# Reading the interface of a minibinder against a HigA2-like protein

The target is a bacterial protein containing a HigA2-like helix-turn-helix domain. Its binding site combines an N-terminal loop and short helix, the face of a longer helix, and a loop later in the chain.

Target sequence: MTQDDLDLVRGSGNIFRDFGDQNADLEQLRCLLAAEIIKVLDEQALTVREASQRSGFAAADFSRVRQVNLGRFTVDHLMLMLERLDQKVEVSVKVKQQT

The starting design, a 75-residue minibinder: MASPKERLKRAIKEFKKEGIKYTIDEVYSILIDVLEELKEEEDPEEFREILWLGSAYILQLRLEANNEEAEKEAQ

Modelled complex:
């Protein structure tokens, strides 16, 4: 048990990285987008049917996102769901070479 | 006997009912305990589903905390 274990206890902000996921940043991004969709549904008191009507995506898509069943969703799918709910998604990208 | 995934789902369901009952640190600790109890090599799909569930709720708690900070600064 090393510094990585200490980061796990304090939370690095990315549990996928704490458990060694090869695509930790991608998985974190998908979960963040899902959390943002859930936030919109809750704040606006939208049923999955109402969200479907506003966005054009299936009610089942919103039901799966509420259940955090993300296996069928790409990043762009989740971003489009937010944009169709009239949310502006601003993206900032930083790329660094690993050393 | 409830599986680790079902225990986590119940805890998350109670979180949604009660709002911010658990701190981020408490949710993180629960996730670590559940994930360590579950051996990834025996059920990698369940392991990933638990990671998704837990990560999404930690992020929801973080988003709620950010909203509270924004509201304080706006006053």
């Amino acid at each position: 048990m090393t510094q990585d274990d200490l980061d796990l206890v304090r939370g690095s902000g990315n549990i996928f990285r704490d458990f060694g996921d090869q695509n930790a940043d991608l998985e974190q991004l998908r979960c963040l987008l899902a959390a943002e969709i859930i936030k919109v549904l809750d704040e606006q008191a939208l049923t999955v049917r109402e969200a479907s009507q506003r966005s054009g995506f299936a009610a089942a898509d919103f039901s799966r996102v509420r259940q955090v069943n993300l296996g069928r969703f790409t990043v762009d799918h989740l971003m489009l769901m937010l944009e169709r709910l009239d949310q502006k998604v601003e993206v900032s990208v930083k790329v660094k070479q690993q050393t | 006997m409830a599986s680790p995934k079902e225990r986590l789902k119940r805890a998350i369901k109670e979180f949604k009912k009660e709002g911010i009952k658990y701190t981020i640190d408490e949710v993180y600790s629960i996730l670590i305990d559940v994930l360590e109890e579950l051996k990834e090599e025996e059920d990698p799909e369940e392991f990933r589903e638990i990671l998704w569930l837990g990560s999404a709720y930690i992020l929801q708690l973080r988003l709620e905390a950010n909203n509270e900070e924004a509201e304080k600064e706006a006053q």

The binder's second helix lies against target I15 and F19. Its third helix runs from target F16 and F19 past C31 and V68 to A35 and K39. All structures and binding outcomes here are computational estimates, and none has been measured. Each variant is made from the current lead, initially the starting design, and its substitutions are carried forward only if it improves on that lead.

## L31E+L51P

L31E+L51P gives a large predicted loss. In the current lead, binder L31 in helix 2 rests on target I15, while binder L51 in helix 3 covers target I15, F16 and F19. The variant cannot be placed reliably on the target. A charge beside this hydrophobic patch and a proline that interrupts helical hydrogen bonding are both plausible causes.

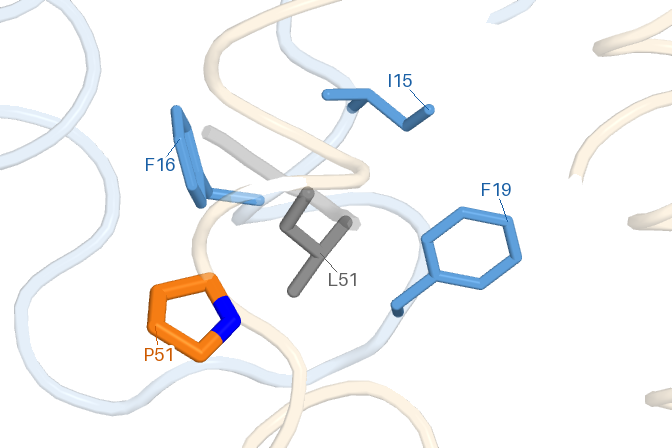
L51P beside target I15, F16 and F19, with the old side chain gray, the new one orange and target residues blue. The close-ups each come from a single predicted structure, whose polar contacts are dashed; the text counts only contacts that most of the models share.

## Y57E

With Y57E, the modelled interface is essentially unchanged. Neither tyrosine nor glutamate at this helix 3 position keeps a consistent contact with the target, which probably explains why such different side chains are tolerated. The substitution is not kept.

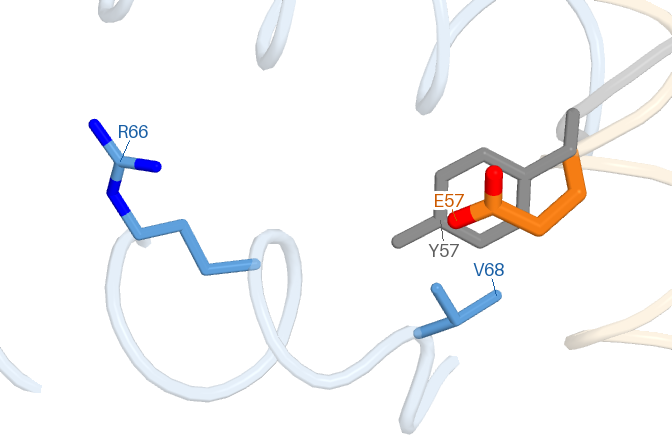
Y57E, shown with target R66 and V68.

## L53Q

L53Q brings neither a predicted gain nor a loss. Binder L53, in helix 3, leans on target V68, and glutamine does the same. Its methylene groups may supply all the nonpolar surface this contact needs. The current lead retains leucine.

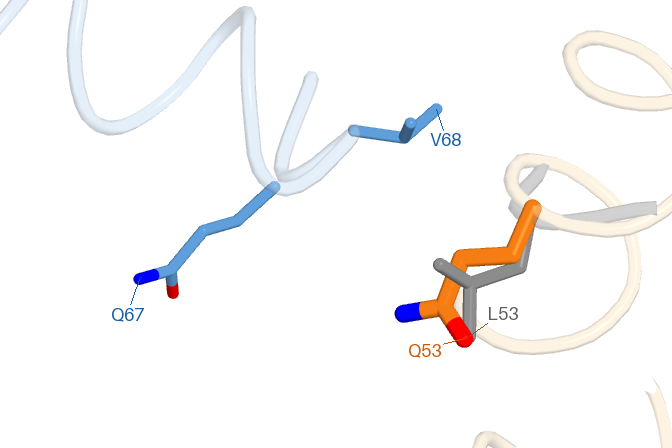
L53Q near target Q67 and V68.

## W52Q+Y57I

The modelled interface deteriorates with W52Q+Y57I. Binder W52, in helix 3, packs against target F16, C31, L70 and G71 and hydrogen-bonds to E27. Glutamine keeps only the F16 contact, while position 57 stays off the target. Elsewhere, binder D25 reaches target V9, and binder R48 comes close to the similarly charged target R30. Losing the broad indole ring is the likelier cause, although neither substitution is tested alone.

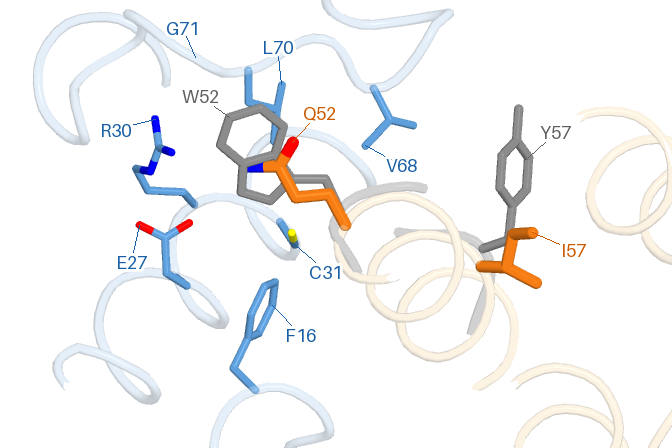
W52Q+Y57I with target F16, E27, R30, C31, V68, L70 and G71.

## K16R

K16R produces a predicted loss. Binder K16 sits in helix 1 with no persistent target contact, and arginine only grazes target R66. Bringing positive charges together could be unfavorable, but so faint a contact does not really explain the result.

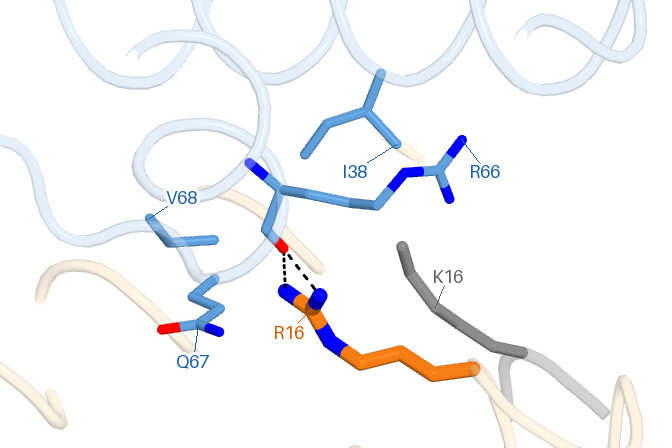
K16R, shown with target I38, R66, Q67 and V68.

## I32P

With I32P, the modelled interface deteriorates sharply. Binder I32 normally lies against target F19, and the variant has no dependable bound arrangement. Proline lacks the amide hydrogen that a mid-helix residue needs, so it may distort helix 2 and displace neighboring interface residues as well.

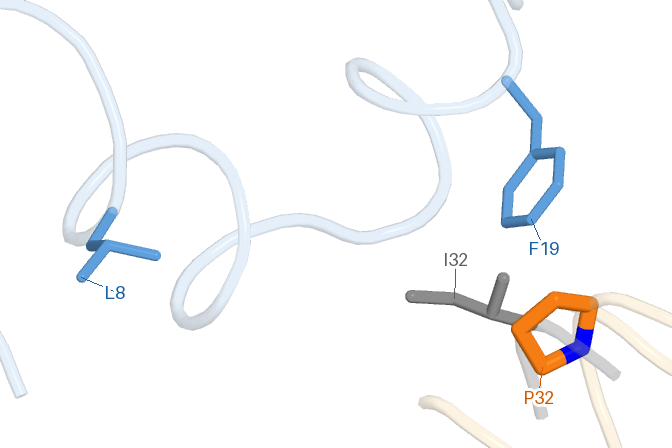
I32P with target L8 and F19.

## K16R+L63E

A large predicted loss follows from K16R+L63E. Binder L63, late in helix 3, packs against target A35, E36 and K39; the variant yields no trustworthy complex. Because K16R alone costs less, L63E probably adds to the damage, perhaps by replacing nonpolar packing with a negative charge next to target E36.

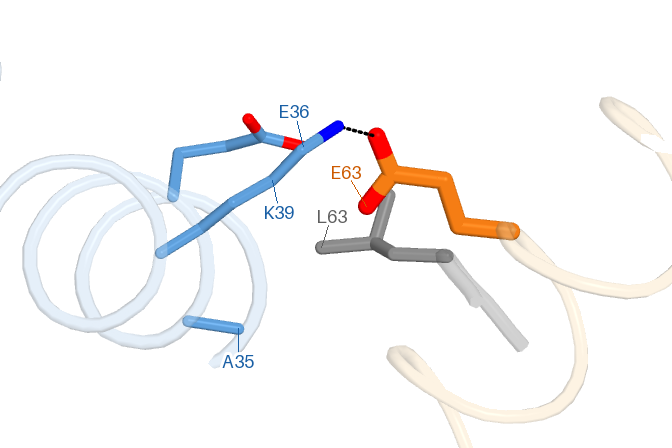
L63E beside target A35, E36 and K39.

## F47Y+R48Y

F47Y+R48Y makes the modelled interface deteriorate severely. These helix 3 neighbors have different jobs: binder F47 packs against target F19, and binder R48 forms salt bridges with target D21 and E27. The substitutions add a hydroxyl to a hydrophobic contact and remove a complementary charge. Either could matter, and the variant's placement is too uncertain to say more.

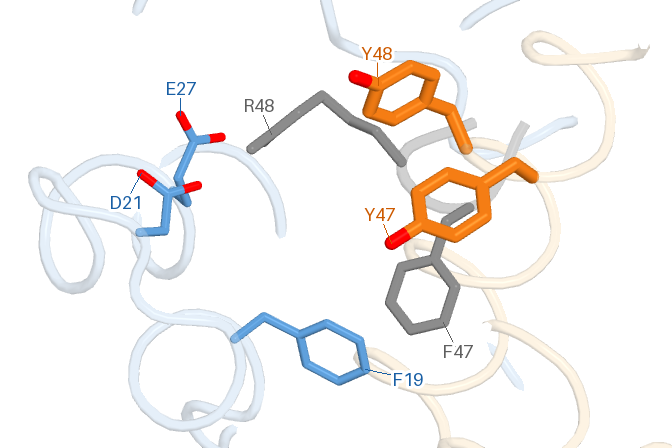
F47Y+R48Y with target F19, D21 and E27.

## S55Y

For S55Y, the predicted loss is large. Binder S55, in the middle of helix 3, fits against target F16 and C31 and hydrogen-bonds to Q28. No convincing complex emerges with tyrosine. It also has a hydroxyl, but carries it at the end of a ring that probably cannot fit where the two proteins approach so closely.

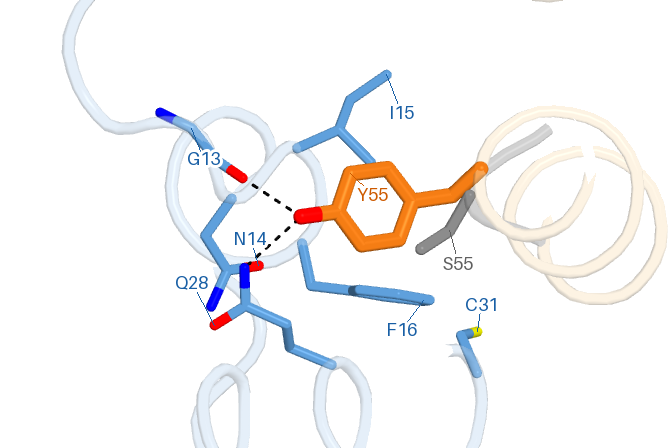
S55Y among target I15, F16, Q28 and C31.

## L51F+L53V

The modelled interface deteriorates greatly with L51F+L53V. The original binder leucines contact the target's I15, F16 and F19 patch and its V68, respectively, and the variant has no well-defined position on the target. A rigid phenyl ring may crowd the patch, while valine is shorter than leucine and less favorable in a helix. The earlier tolerance of L53Q points tentatively toward position 51.

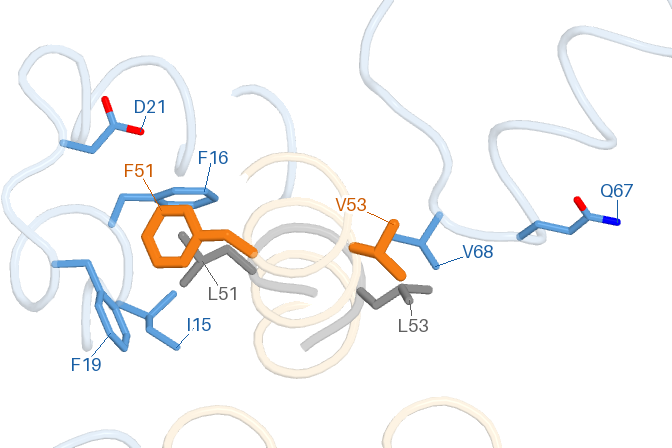
L51F+L53V with target I15, F16, F19 and V68.

## L63S+N67I

L63S+N67I results in a predicted loss. Binder S63 hydrogen-bonds to target K39 but gives up leucine's packing across A35, E36 and K39. Further along helix 3, binder N67 only brushes target K39 and E43, and isoleucine brushes K39 alone. Binder Q60 also loses target I38. Reduced packing at this end of the helix is a reasonable explanation, though the two substitutions are not separated.

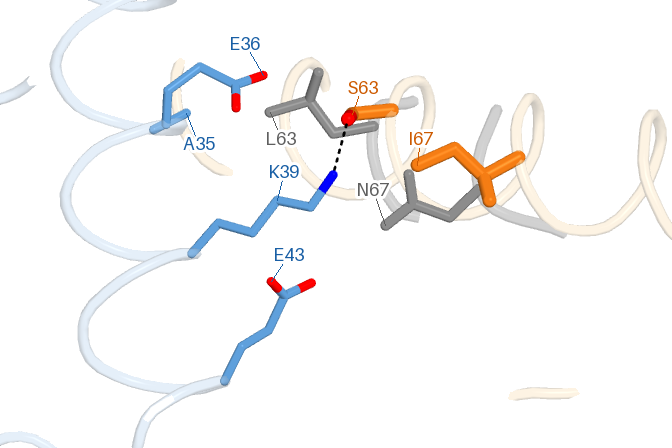
L63S+N67I along target A35, E36, K39 and E43.

## D25N+A56V

D25N+A56V gives a predicted gain and becomes the current lead. In helix 3, binder A56 touches only target V68, whereas valine also reaches C31 and A35. In helix 2, binder D25 grazes target R10, and asparagine has no lasting contact. Binder Y28 gains a hydrogen bond to the backbone of target I15, and binder I32 now packs against that residue, although binder Q60 loses target I38.

Valine's extra methyl groups plausibly fill a small hydrophobic space, but a contribution from D25N cannot be excluded.

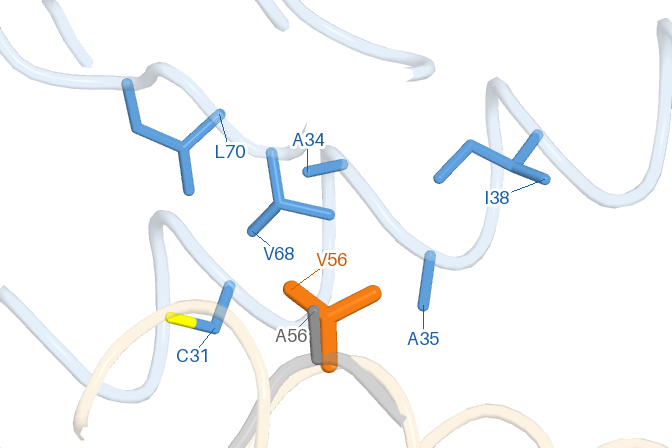
A56V among target C31, A34, A35, I38, V68 and L70.

## S29D+E36Y

Adding S29D+E36Y leaves the modelled interface about level with the current lead, so neither is kept. Both lie in helix 2. Position 29 has no regular target contact before or after, and tyrosine at 36 lies against target F19 as glutamate does. Binder K39 and L51 pick up target F19 while binder I32 loses it, and target I15 loses its packing with binder L51 and its backbone hydrogen bond with binder Y28. These exchanges appear to cancel.

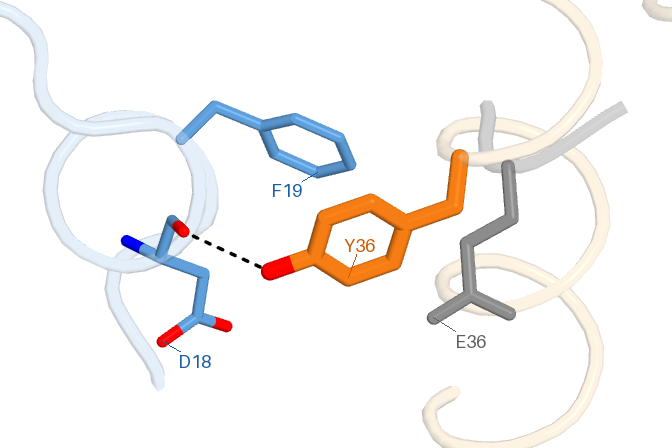
E36Y beside target D18 and F19.

## N25I+V56L

N25I+V56L brings a large predicted loss. Both side chains actually touch more of the target: binder I25 meets target M1, D5 and V9, and binder L56 adds target A34 and I38. Binder Y28 and W52 also gain packing against target L8 and E27, respectively.

However, Y28 loses target G13 and its hydrogen bond to the I15 backbone, binder I32 leaves target I15, and binder R48 approaches the positive target R30. Leucine may overfill the space that valine occupies, or isoleucine may draw the target's N-terminal segment out of position. Wider contact need not mean a better fit.

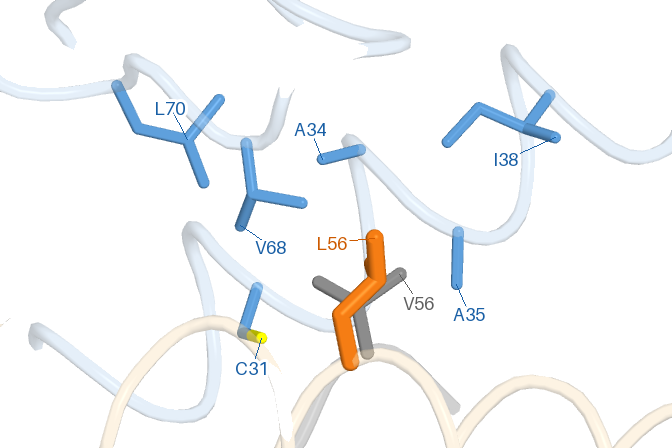
V56L among target C31, A34, A35, I38, V68 and L70.

## Y28G+L63H

With Y28G+L63H, the modelled interface deteriorates. Binder Y28, in helix 2, lies across target V9, G11, G13 and I15 and hydrogen-bonds to D18 and the I15 backbone. Glycine maintains none of this and is also a poor helix former. Binder H63 keeps target K39 but loses A35 and E36, and binder I32 loses target I15. Separate parts of the interface are thinned at once, so either may be responsible.

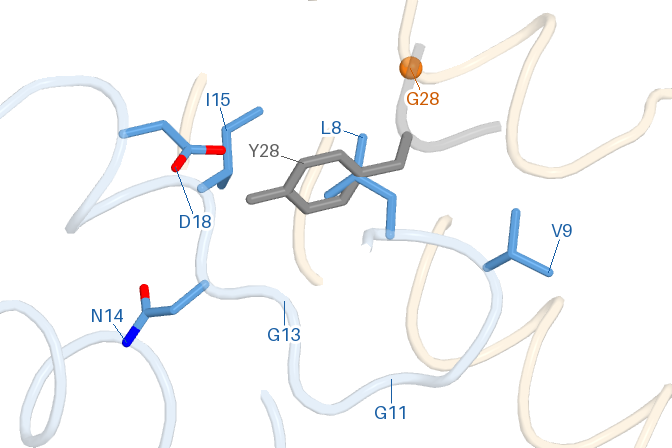
Y28G with target V9, G11, G13, I15 and D18.

## Y28V+R48H

The outcome for Y28V+R48H is a predicted loss. Binder V28 makes no sustained target contact, suggesting that hydrophobicity cannot replace tyrosine's reach and hydroxyl. Binder H48 hydrogen-bonds to target D21 in place of arginine's salt bridge, as suits a shorter, mostly neutral side chain. Binder I32 again loses target I15. Both substitutions could contribute.

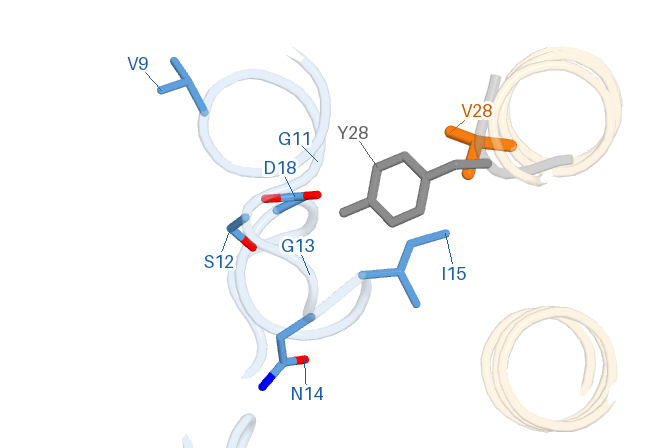
Y28V beside target V9, G11, G13, I15 and D18.

## L51Q

The modelled interface improves with L51Q, which joins the current lead. Glutamine preserves leucine's packing against target I15 and F16, and the new contacts appear over in helix 2. Binder N25 hydrogen-bonds to the backbone of target V9, binder Y28 reaches target L8, and the backbone of binder S29 hydrogen-bonds to target R10. Binder I32 meanwhile leaves target I15 and F19.

A flexible side chain with a polar tip may let the target's loop settle differently against helix 2, but the contacts at position 51 do not themselves explain the gain.

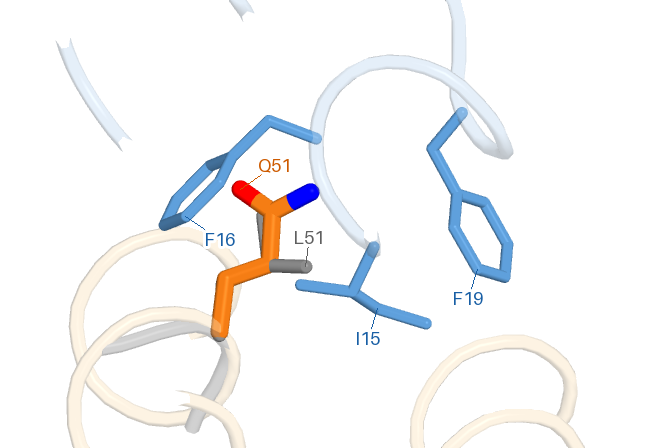
L51Q beside target I15, F16 and F19.

## D25N+L51Q+A56V

The best design overall carries D25N+L51Q+A56V, a large predicted gain over the start, and its interface is modelled with confidence.

Final sequence: MASPKERLKRAIKEFKKEGIKYTINEVYSILIDVLEELKEEEDPEEFREIQWLGSVYILQLRLEANNEEAEKEAQ

Helix 2 now engages the target's N-terminal loop closely. Binder Y28 hydrogen-bonds to target D18 and the backbone of G13, N14 and I15, while target R10 packs against binder I32 and forms salt bridges with binder D33 and E36.

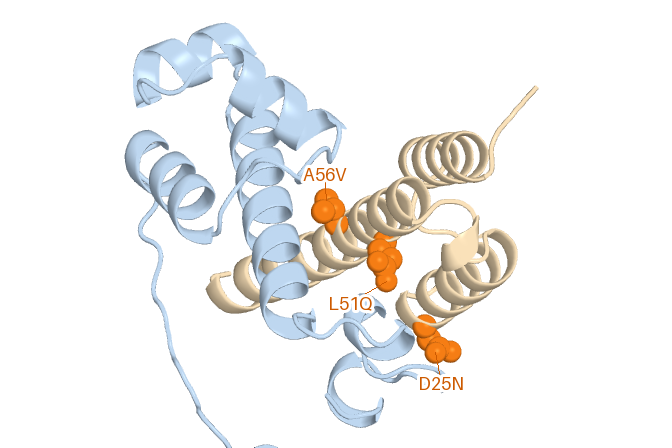
The final complex, with the target pale blue, the binder pale orange and side chains that differ from the start as orange spheres.

## What this target wants from a binder

The predictions favor two intact helices with side chains sized to their surroundings. On helix 2, that means tyrosine at 28 for packing and hydrogen bonding along the target's loop, with nonpolar residues at 31 and 35 over the patch around target I15 and F19. On helix 3, they favor F47 against target F19, arginine at 48 facing target D21 and E27, a broad aromatic at 52, a small residue at 55, valine at 56 and leucine at 63. Glutamine is preferred to leucine at 51, at least alongside N25 and V56. Many of these preferences rest on paired substitutions or contacts alone and remain inferences.

Binder positions 53 and 57 tolerate the polar replacements tried singly. The predictions argue against proline within either helix, bulk at 55 and arginine at 16, and more tentatively against an aromatic at 51, leucine at 56, a polar or acidic residue at 63, and removing the rings at 28 and 52.